Scientist: What surface does this minibinder cover on its target, a pentapeptide repeat-containing protein from Legionella?

Colleague: A largely hydrophobic helix near the C-terminus, and the loops on either side. All the structures and binding outcomes here are predicted, not measured.

Scientist: The target sequence is: ACQSPLLFITSNISHSSFYGLALADLMIENCKAHDVDFREANLNHACFMGSDLQNSLFMHTNLKHADFTDAVNYNIDIQHNTLTDARFSFPDVIALLNHLNIKINGWPNDFES

The 66-residue starting binder is: SSESLAEAFPELTSEERLELVEEMIEKMEELKAKAGGETAENLADLIRIFEAEKEVVEREVAEEAQ

A model of the two together, with the target as the first chain:
């Protein structure tokens, strides 16, 4: 039988660190995940569905095939992370534009915060 | 469940939301053309997500024209 992934469901994992860990298939579902350190982690196929990721750090993180459906408040620089085939949902996916310095003439900057 | 562009920008008309999503796609396409490797792949994926939302907004525009 396959090994079970590390699972956090409907939990508060704020201020945790996964720095530099290899945790494929990590599950963080419907969690409060504020100020979590995911930098340098291999999180391919990780699930973040429904989680609040306020102030969590993603830098040089492998998020290939990760699922951010219904996740909120993430701030991920697509130029410094692997996001191939990752899933996102509207409107929170707009946050991925924050690091791209996109200006739209005549429109307010509300989606850049 | 997912939220929509309408929920993020309730002050905008559907036509204004369509203009917004179109401009976001256009800017991402410009960046993708200059990018290489993984960044370009990430942008291609992101563009597909925004194109799907554009279809939703197009239907809203058509319905509101009634």
């Amino acid at each position: 039988a396959c090994q079970s992934p590390l699972l956090f469901i409907t939990s508060n994992i704020s201020h945790s660190s996964f720095y530099g860990l290899a945790l494929a298939d990590l599950m963080i579902e419907n969690c409060k995940a504020h100020d979590v350190d995911f930098r340098e982690a291999n999180l391919n196929h990780a699930c973040f569905m429904g989680s609040d990721l306020q102030n969590s750090l993603f830098m040089h993180t492998n998020l290939k095939h990760a699922d951010f459906t219904d996740a909120v408040n993430y701030n991920i620089d697509i130029q410094h992370n692997t996001l191939t085939d990752a899933r996102f949902s509207f409107p929170d996916v707009i946050a991925l534009l924050n690091h791209l310095n996109i200006k739209i003439n005549g429109w307010p900057n509300d989606f850049e915060s | 469940s997912s939220e929509s562009l309408a929920e993020a920008f309730p002050e905008l008309t559907s036509e204004e939301r369509l203009e917004l999503v179109e401009e976001m796609i256009e800017k991402m396409e410009e960046l993708k053309a200059k990018a290489g490797g993984e960044t370009a792949e990430n942008l291609a994926d992101l563009i597909r997500i925004f194109e799907a939302e554009k279809e939703v907004v197009e239907r809203e525009v058509a319905e509101e024209a009634q």

Taking the best design so far as the reference, what does E16V do to affinity?

Colleague: Reduces it, by prediction. E16, in the binder's second helix, rests against target W107, while valine makes no lasting contact. It is probably too short to reach.

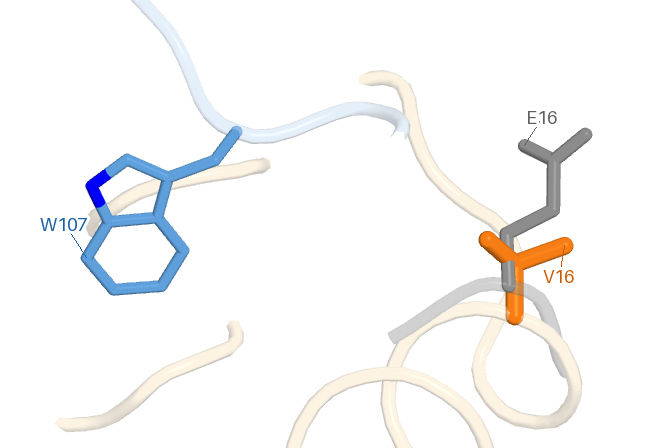
E16V near target W107, with the old side chain gray, the new one orange and target residues blue. The close-ups each come from a single predicted structure, whose polar contacts are dashed; the discussion ignores those that don't recur across predictions.

Scientist: Give me a call on L12W: keep, cut or indifferent?

Colleague: Cut; predicted binding worsens. Leucine and tryptophan both meet target W107 from this binder loop, so the contacts don't explain the loss.

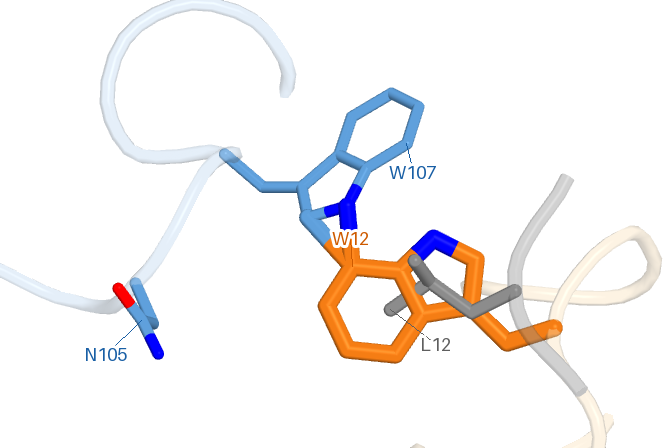
L12W with target N105 and W107.

Scientist: Evaluate D45Q: better binder, worse or equivalent?

Colleague: Equivalent, as modelled, so aspartate stays. D45, in the binder's third helix, hydrogen-bonds to the backbone of target D85, close to that residue's negative charge. Glutamine removes the like-charge pairing and lies against D85, but bonds to the backbone of target A86 instead. Target W107 also trades binder L12 for M24.

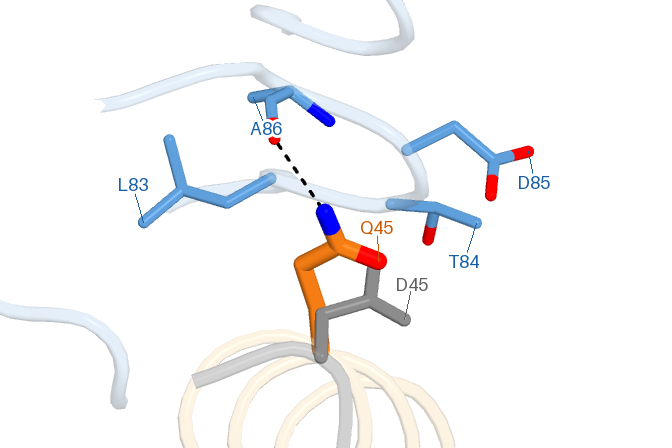
D45Q with target L83, T84, D85 and A86.

Scientist: Is N42L a favourable swap?

Colleague: No, it is predicted to be very unfavourable. Binder N42, in the third helix, hydrogen-bonds to the backbone of target I78, N81 and L83. Leucine still touches I78 and L83, but its side chain cannot make those bonds. Binder E38 also loses target T82, and binder D45 its bond to target D85, suggesting that the asparagine anchors this whole stretch.

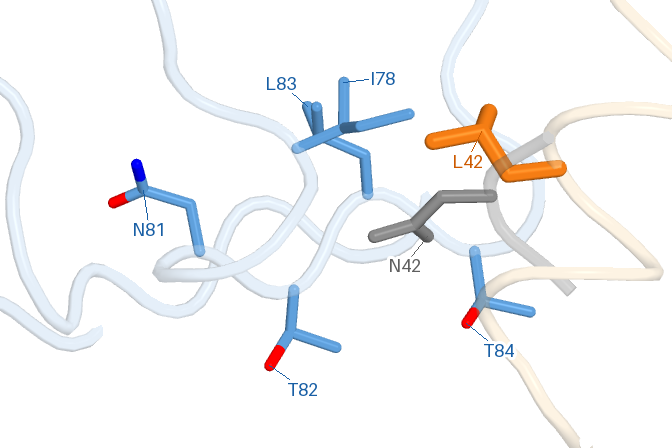
N42L with target I78, N81, T82, L83 and T84.

Scientist: Would the I49G mutant bind better or worse than the reference?

Colleague: Far worse, by prediction. I49, in the binder's third helix, sits against target F88 and F90. With glycine there is no reliable bound arrangement to inspect. Losing hydrophobic cover for those rings and loosening the helix are both plausible causes.

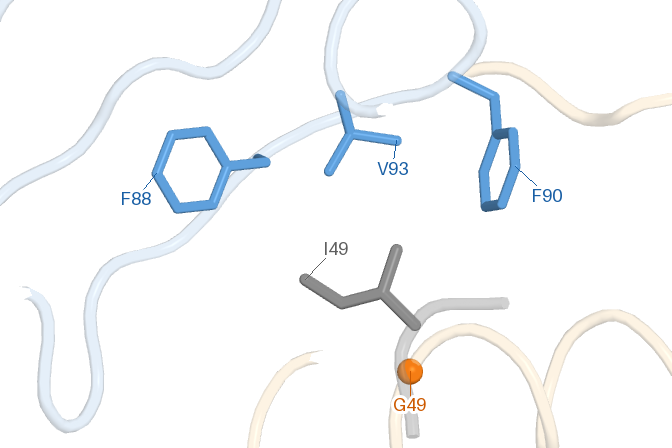
I49G with target F88, F90 and V93.

Scientist: Does T39N leave the target bound more firmly?

Colleague: No, less firmly in the model. Binder T39, also in the third helix, only grazes target I78 and Q79, whereas asparagine settles against Q79. That fuller contact doesn't account for the decline.

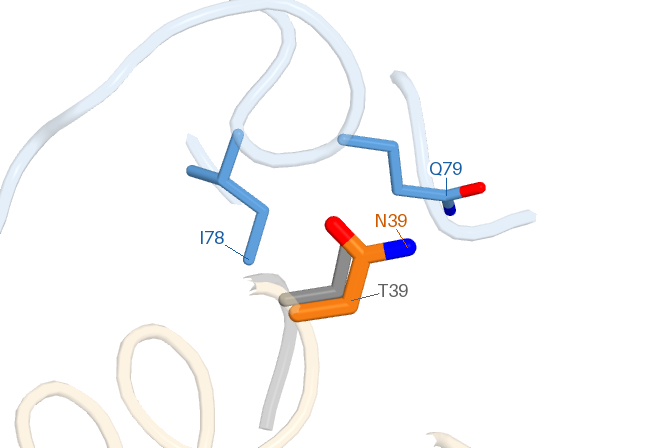
T39N with target I78 and Q79.

Scientist: What does L5I do to affinity?

Colleague: Raises it, by prediction, and this mutant becomes the reference. In the binder's first helix, leucine contacts target F90, while isoleucine reaches both F90 and I94. Its branching may fit that hydrophobic patch better. Elsewhere, binder E7 gains contact with target P91, and binder E3 comes near the like-charged target D70.

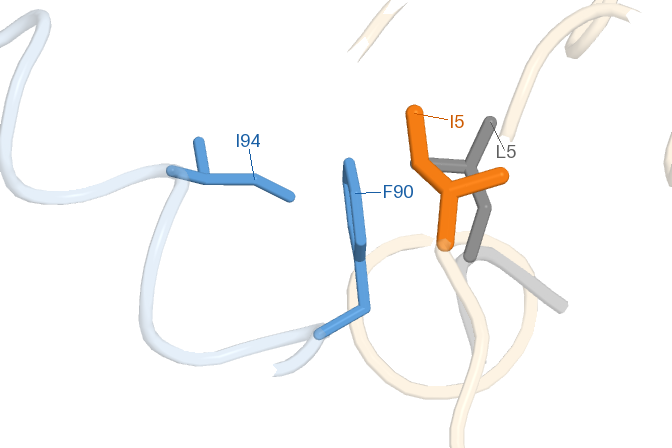
L5I with target F90 and I94.

Scientist: Keep, cut or indifferent on F50L?

Colleague: Cut; computed binding worsens sharply. From the binder's third helix, F50 spans target F90, V93, I94 and L97. The leucine mutant cannot be placed on the target with confidence. The patch seems to need the broad ring, beyond hydrophobicity alone.

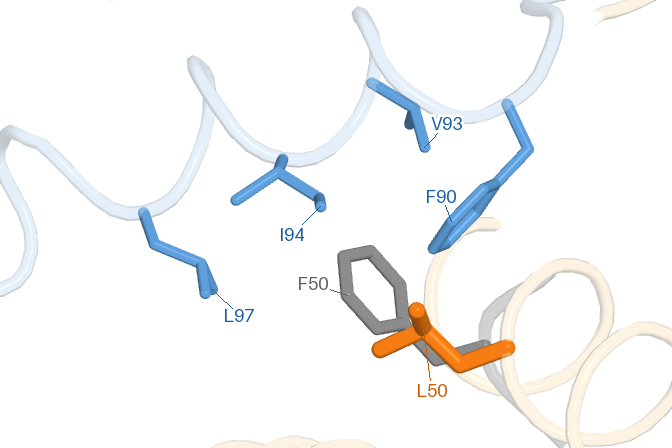
F50L with target F90, V93, I94 and L97.

Scientist: Is L20I a better binder, a worse one or equivalent?

Colleague: Equivalent in the predictions, so leucine stays. L20, in the binder's second helix, touches target I104 and W107. Isoleucine retains only W107, so the I104 contact appears dispensable from here.

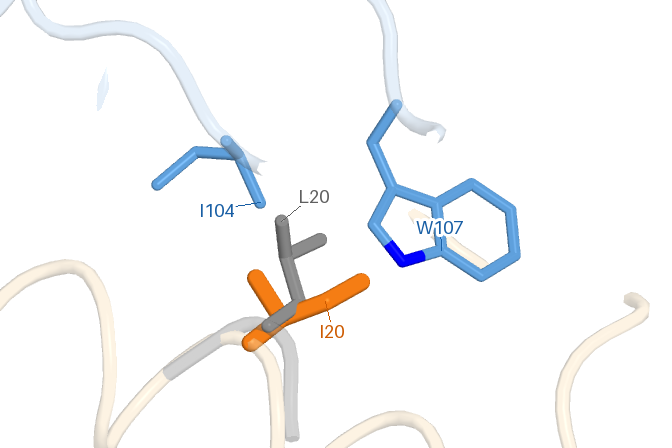
L20I with target I104 and W107.

Scientist: Could you say whether E38G is favourable?

Colleague: It is predicted to be neutral, and isn't carried forward. E38, in the binder's third helix, leans on target T82 and hydrogen-bonds to it, while glycine has no steady contact. Perhaps that bond gains little over bonding to water.

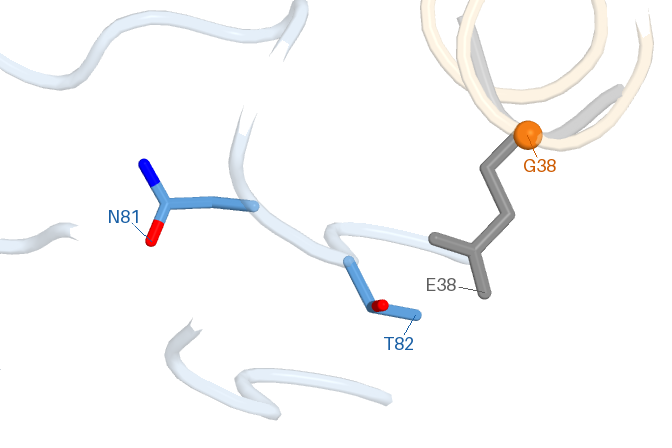
E38G with target N81 and T82.

Scientist: Would K27V bind better or worse than the reference?

Colleague: Worse, as computed. Lysine and valine both contact target I102 from the binder's second helix, so the contacts leave the cause open.

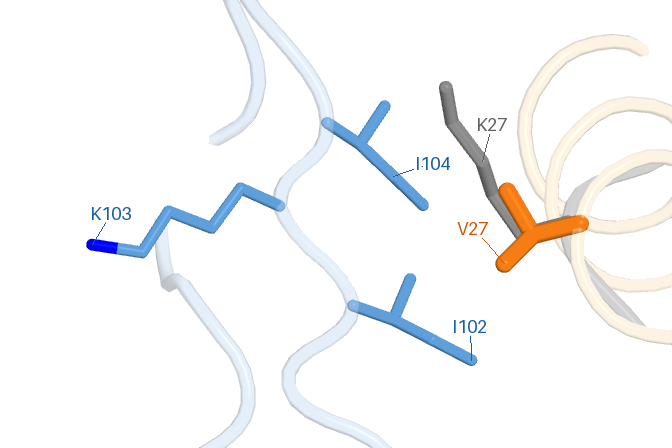
K27V with target I102, K103 and I104.

Scientist: Does K27D hold the target more firmly?

Colleague: No, about as firmly, by prediction, so lysine stays. Aspartate still meets target I102, though binder L12 loses target W107 and binder E23 loses target I104. A positive charge seems unnecessary here, and given valine's result, the position may prefer a polar side chain.

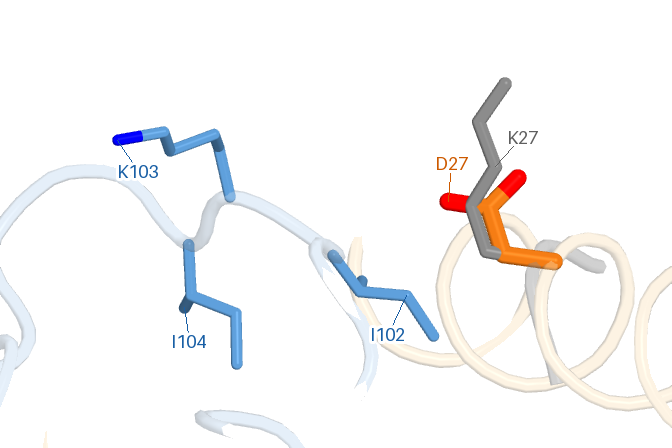
K27D with target I102, K103 and I104.

Scientist: How does L43Q affect affinity?

Colleague: It greatly reduces predicted affinity. L43, in the binder's third helix, nestles against target I78, while glutamine merely brushes I78 and L100. Binder M24 gains contact with target I94 and I104, but binder E7 and E23 lose target P91 and I104, respectively. A polar amide probably suits this greasy spot poorly.

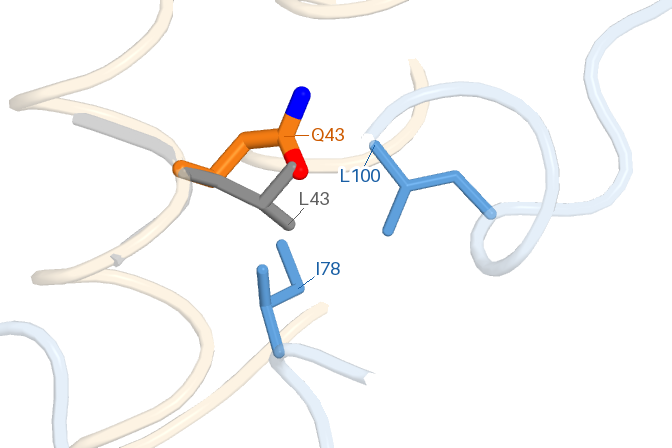
L43Q with target I78 and L100.

Scientist: Your call on D45T: keep, cut or indifferent?

Colleague: Keep; modelled binding improves, and it joins L5I in the reference. Threonine preserves the bond to the backbone of target D85 and rests against that residue without a repelling charge. Binder L46 also gains target I78. Glutamine removes the charge too, without benefit, so the gain may come from shedding it while keeping the original bond.

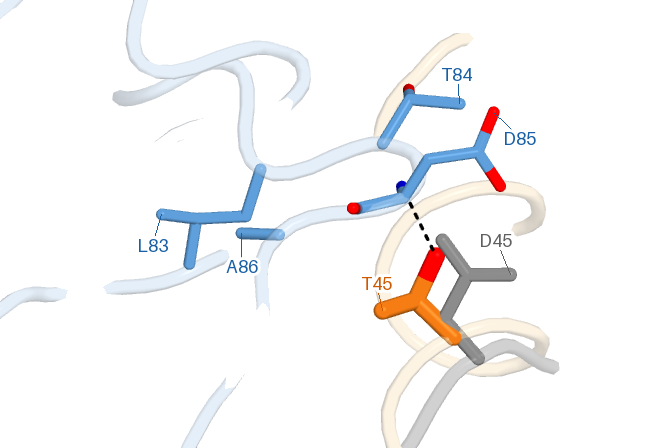
D45T with target L83, T84, D85 and A86.

Scientist: Evaluate I5W: better, worse or equivalent?

Colleague: Equivalent, by prediction, so isoleucine stays. Both side chains contact target F90 and I94. Binder E23 gains contact with target N105, including a backbone bond, and binder K27 reaches target I104. Binder E3 leaves target D70, and binder E7 loses target P91. The extra bulk brings no net benefit.

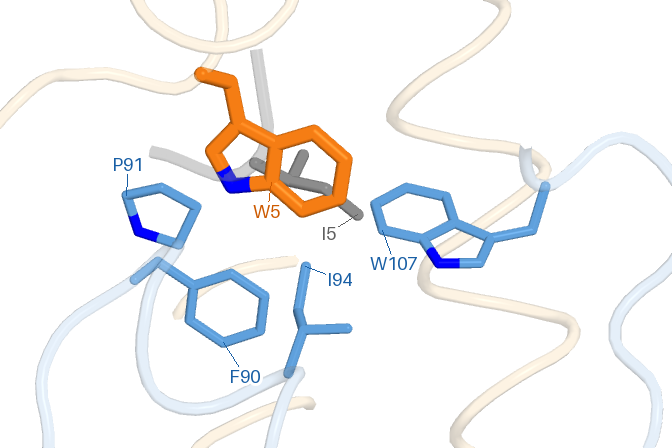
I5W with target F90, P91, I94 and W107.

Scientist: Is S2F favourable for binding?

Colleague: Yes, favourable in the model, and it is carried forward. In the reference, S2 in the binder's first helix has no stable target contact. Phenylalanine lies against target I94, A95, L97, N98, I102 and I104, and its backbone hydrogen-bonds to N98. Covering that mostly hydrophobic surface probably helps.

The helix appears to shift as well. Binder E3 leaves target D70 and bonds to N98, binder I5 exchanges target F90 for I104 and W107, and binder E7 loses target P91.

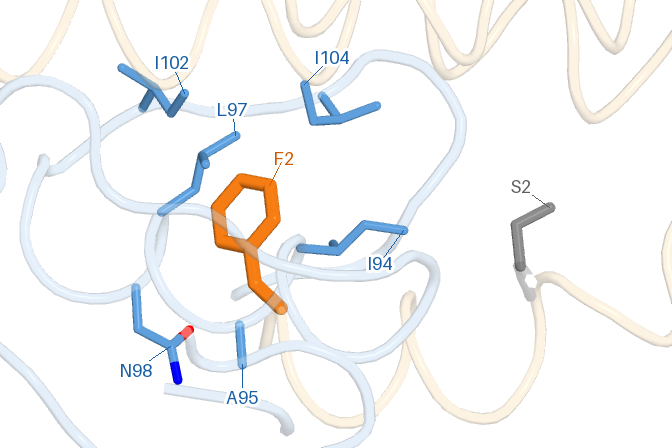
S2F with target I94, A95, L97, N98, I102 and I104, the old binder laid onto the new pose.

Scientist: Which design is best overall?

Colleague: S2F+L5I+D45T, which has a confidently modelled interface and is predicted to bind far better than the start. Its sequence is: SFESIAEAFPELTSEERLELVEEMIEKMEELKAKAGGETAENLATLIRIFEAEKEVVEREVAEEAQ

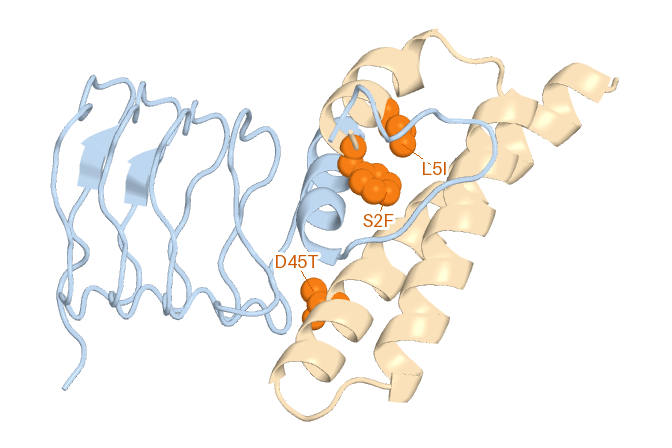
The whole final complex, target pale blue and binder pale orange, with side chains that differ from the start as orange spheres.

Scientist: So what does this target want from a binder?

Colleague: The predictions favour hydrophobic cover for its helix and neighbouring loops. That means aromatic rings at binder positions 2 and 50, I49 against target F88 and F90, and L43 against target I78. At binder position 5, isoleucine beats leucine and tryptophan matches isoleucine, at least before F2 is present. Along the target's loop backbone, they favour compact, uncharged hydrogen-bonding partners, binder N42 and T45.

Binder positions 20 and 38 tolerate the swaps tried, and 27 accepts either lysine or aspartate. The predictions go against L12W, E16V, K27V and T39N, and most strongly against removing the amide at 42, making 43 polar, or shrinking the side chains at 49 and 50.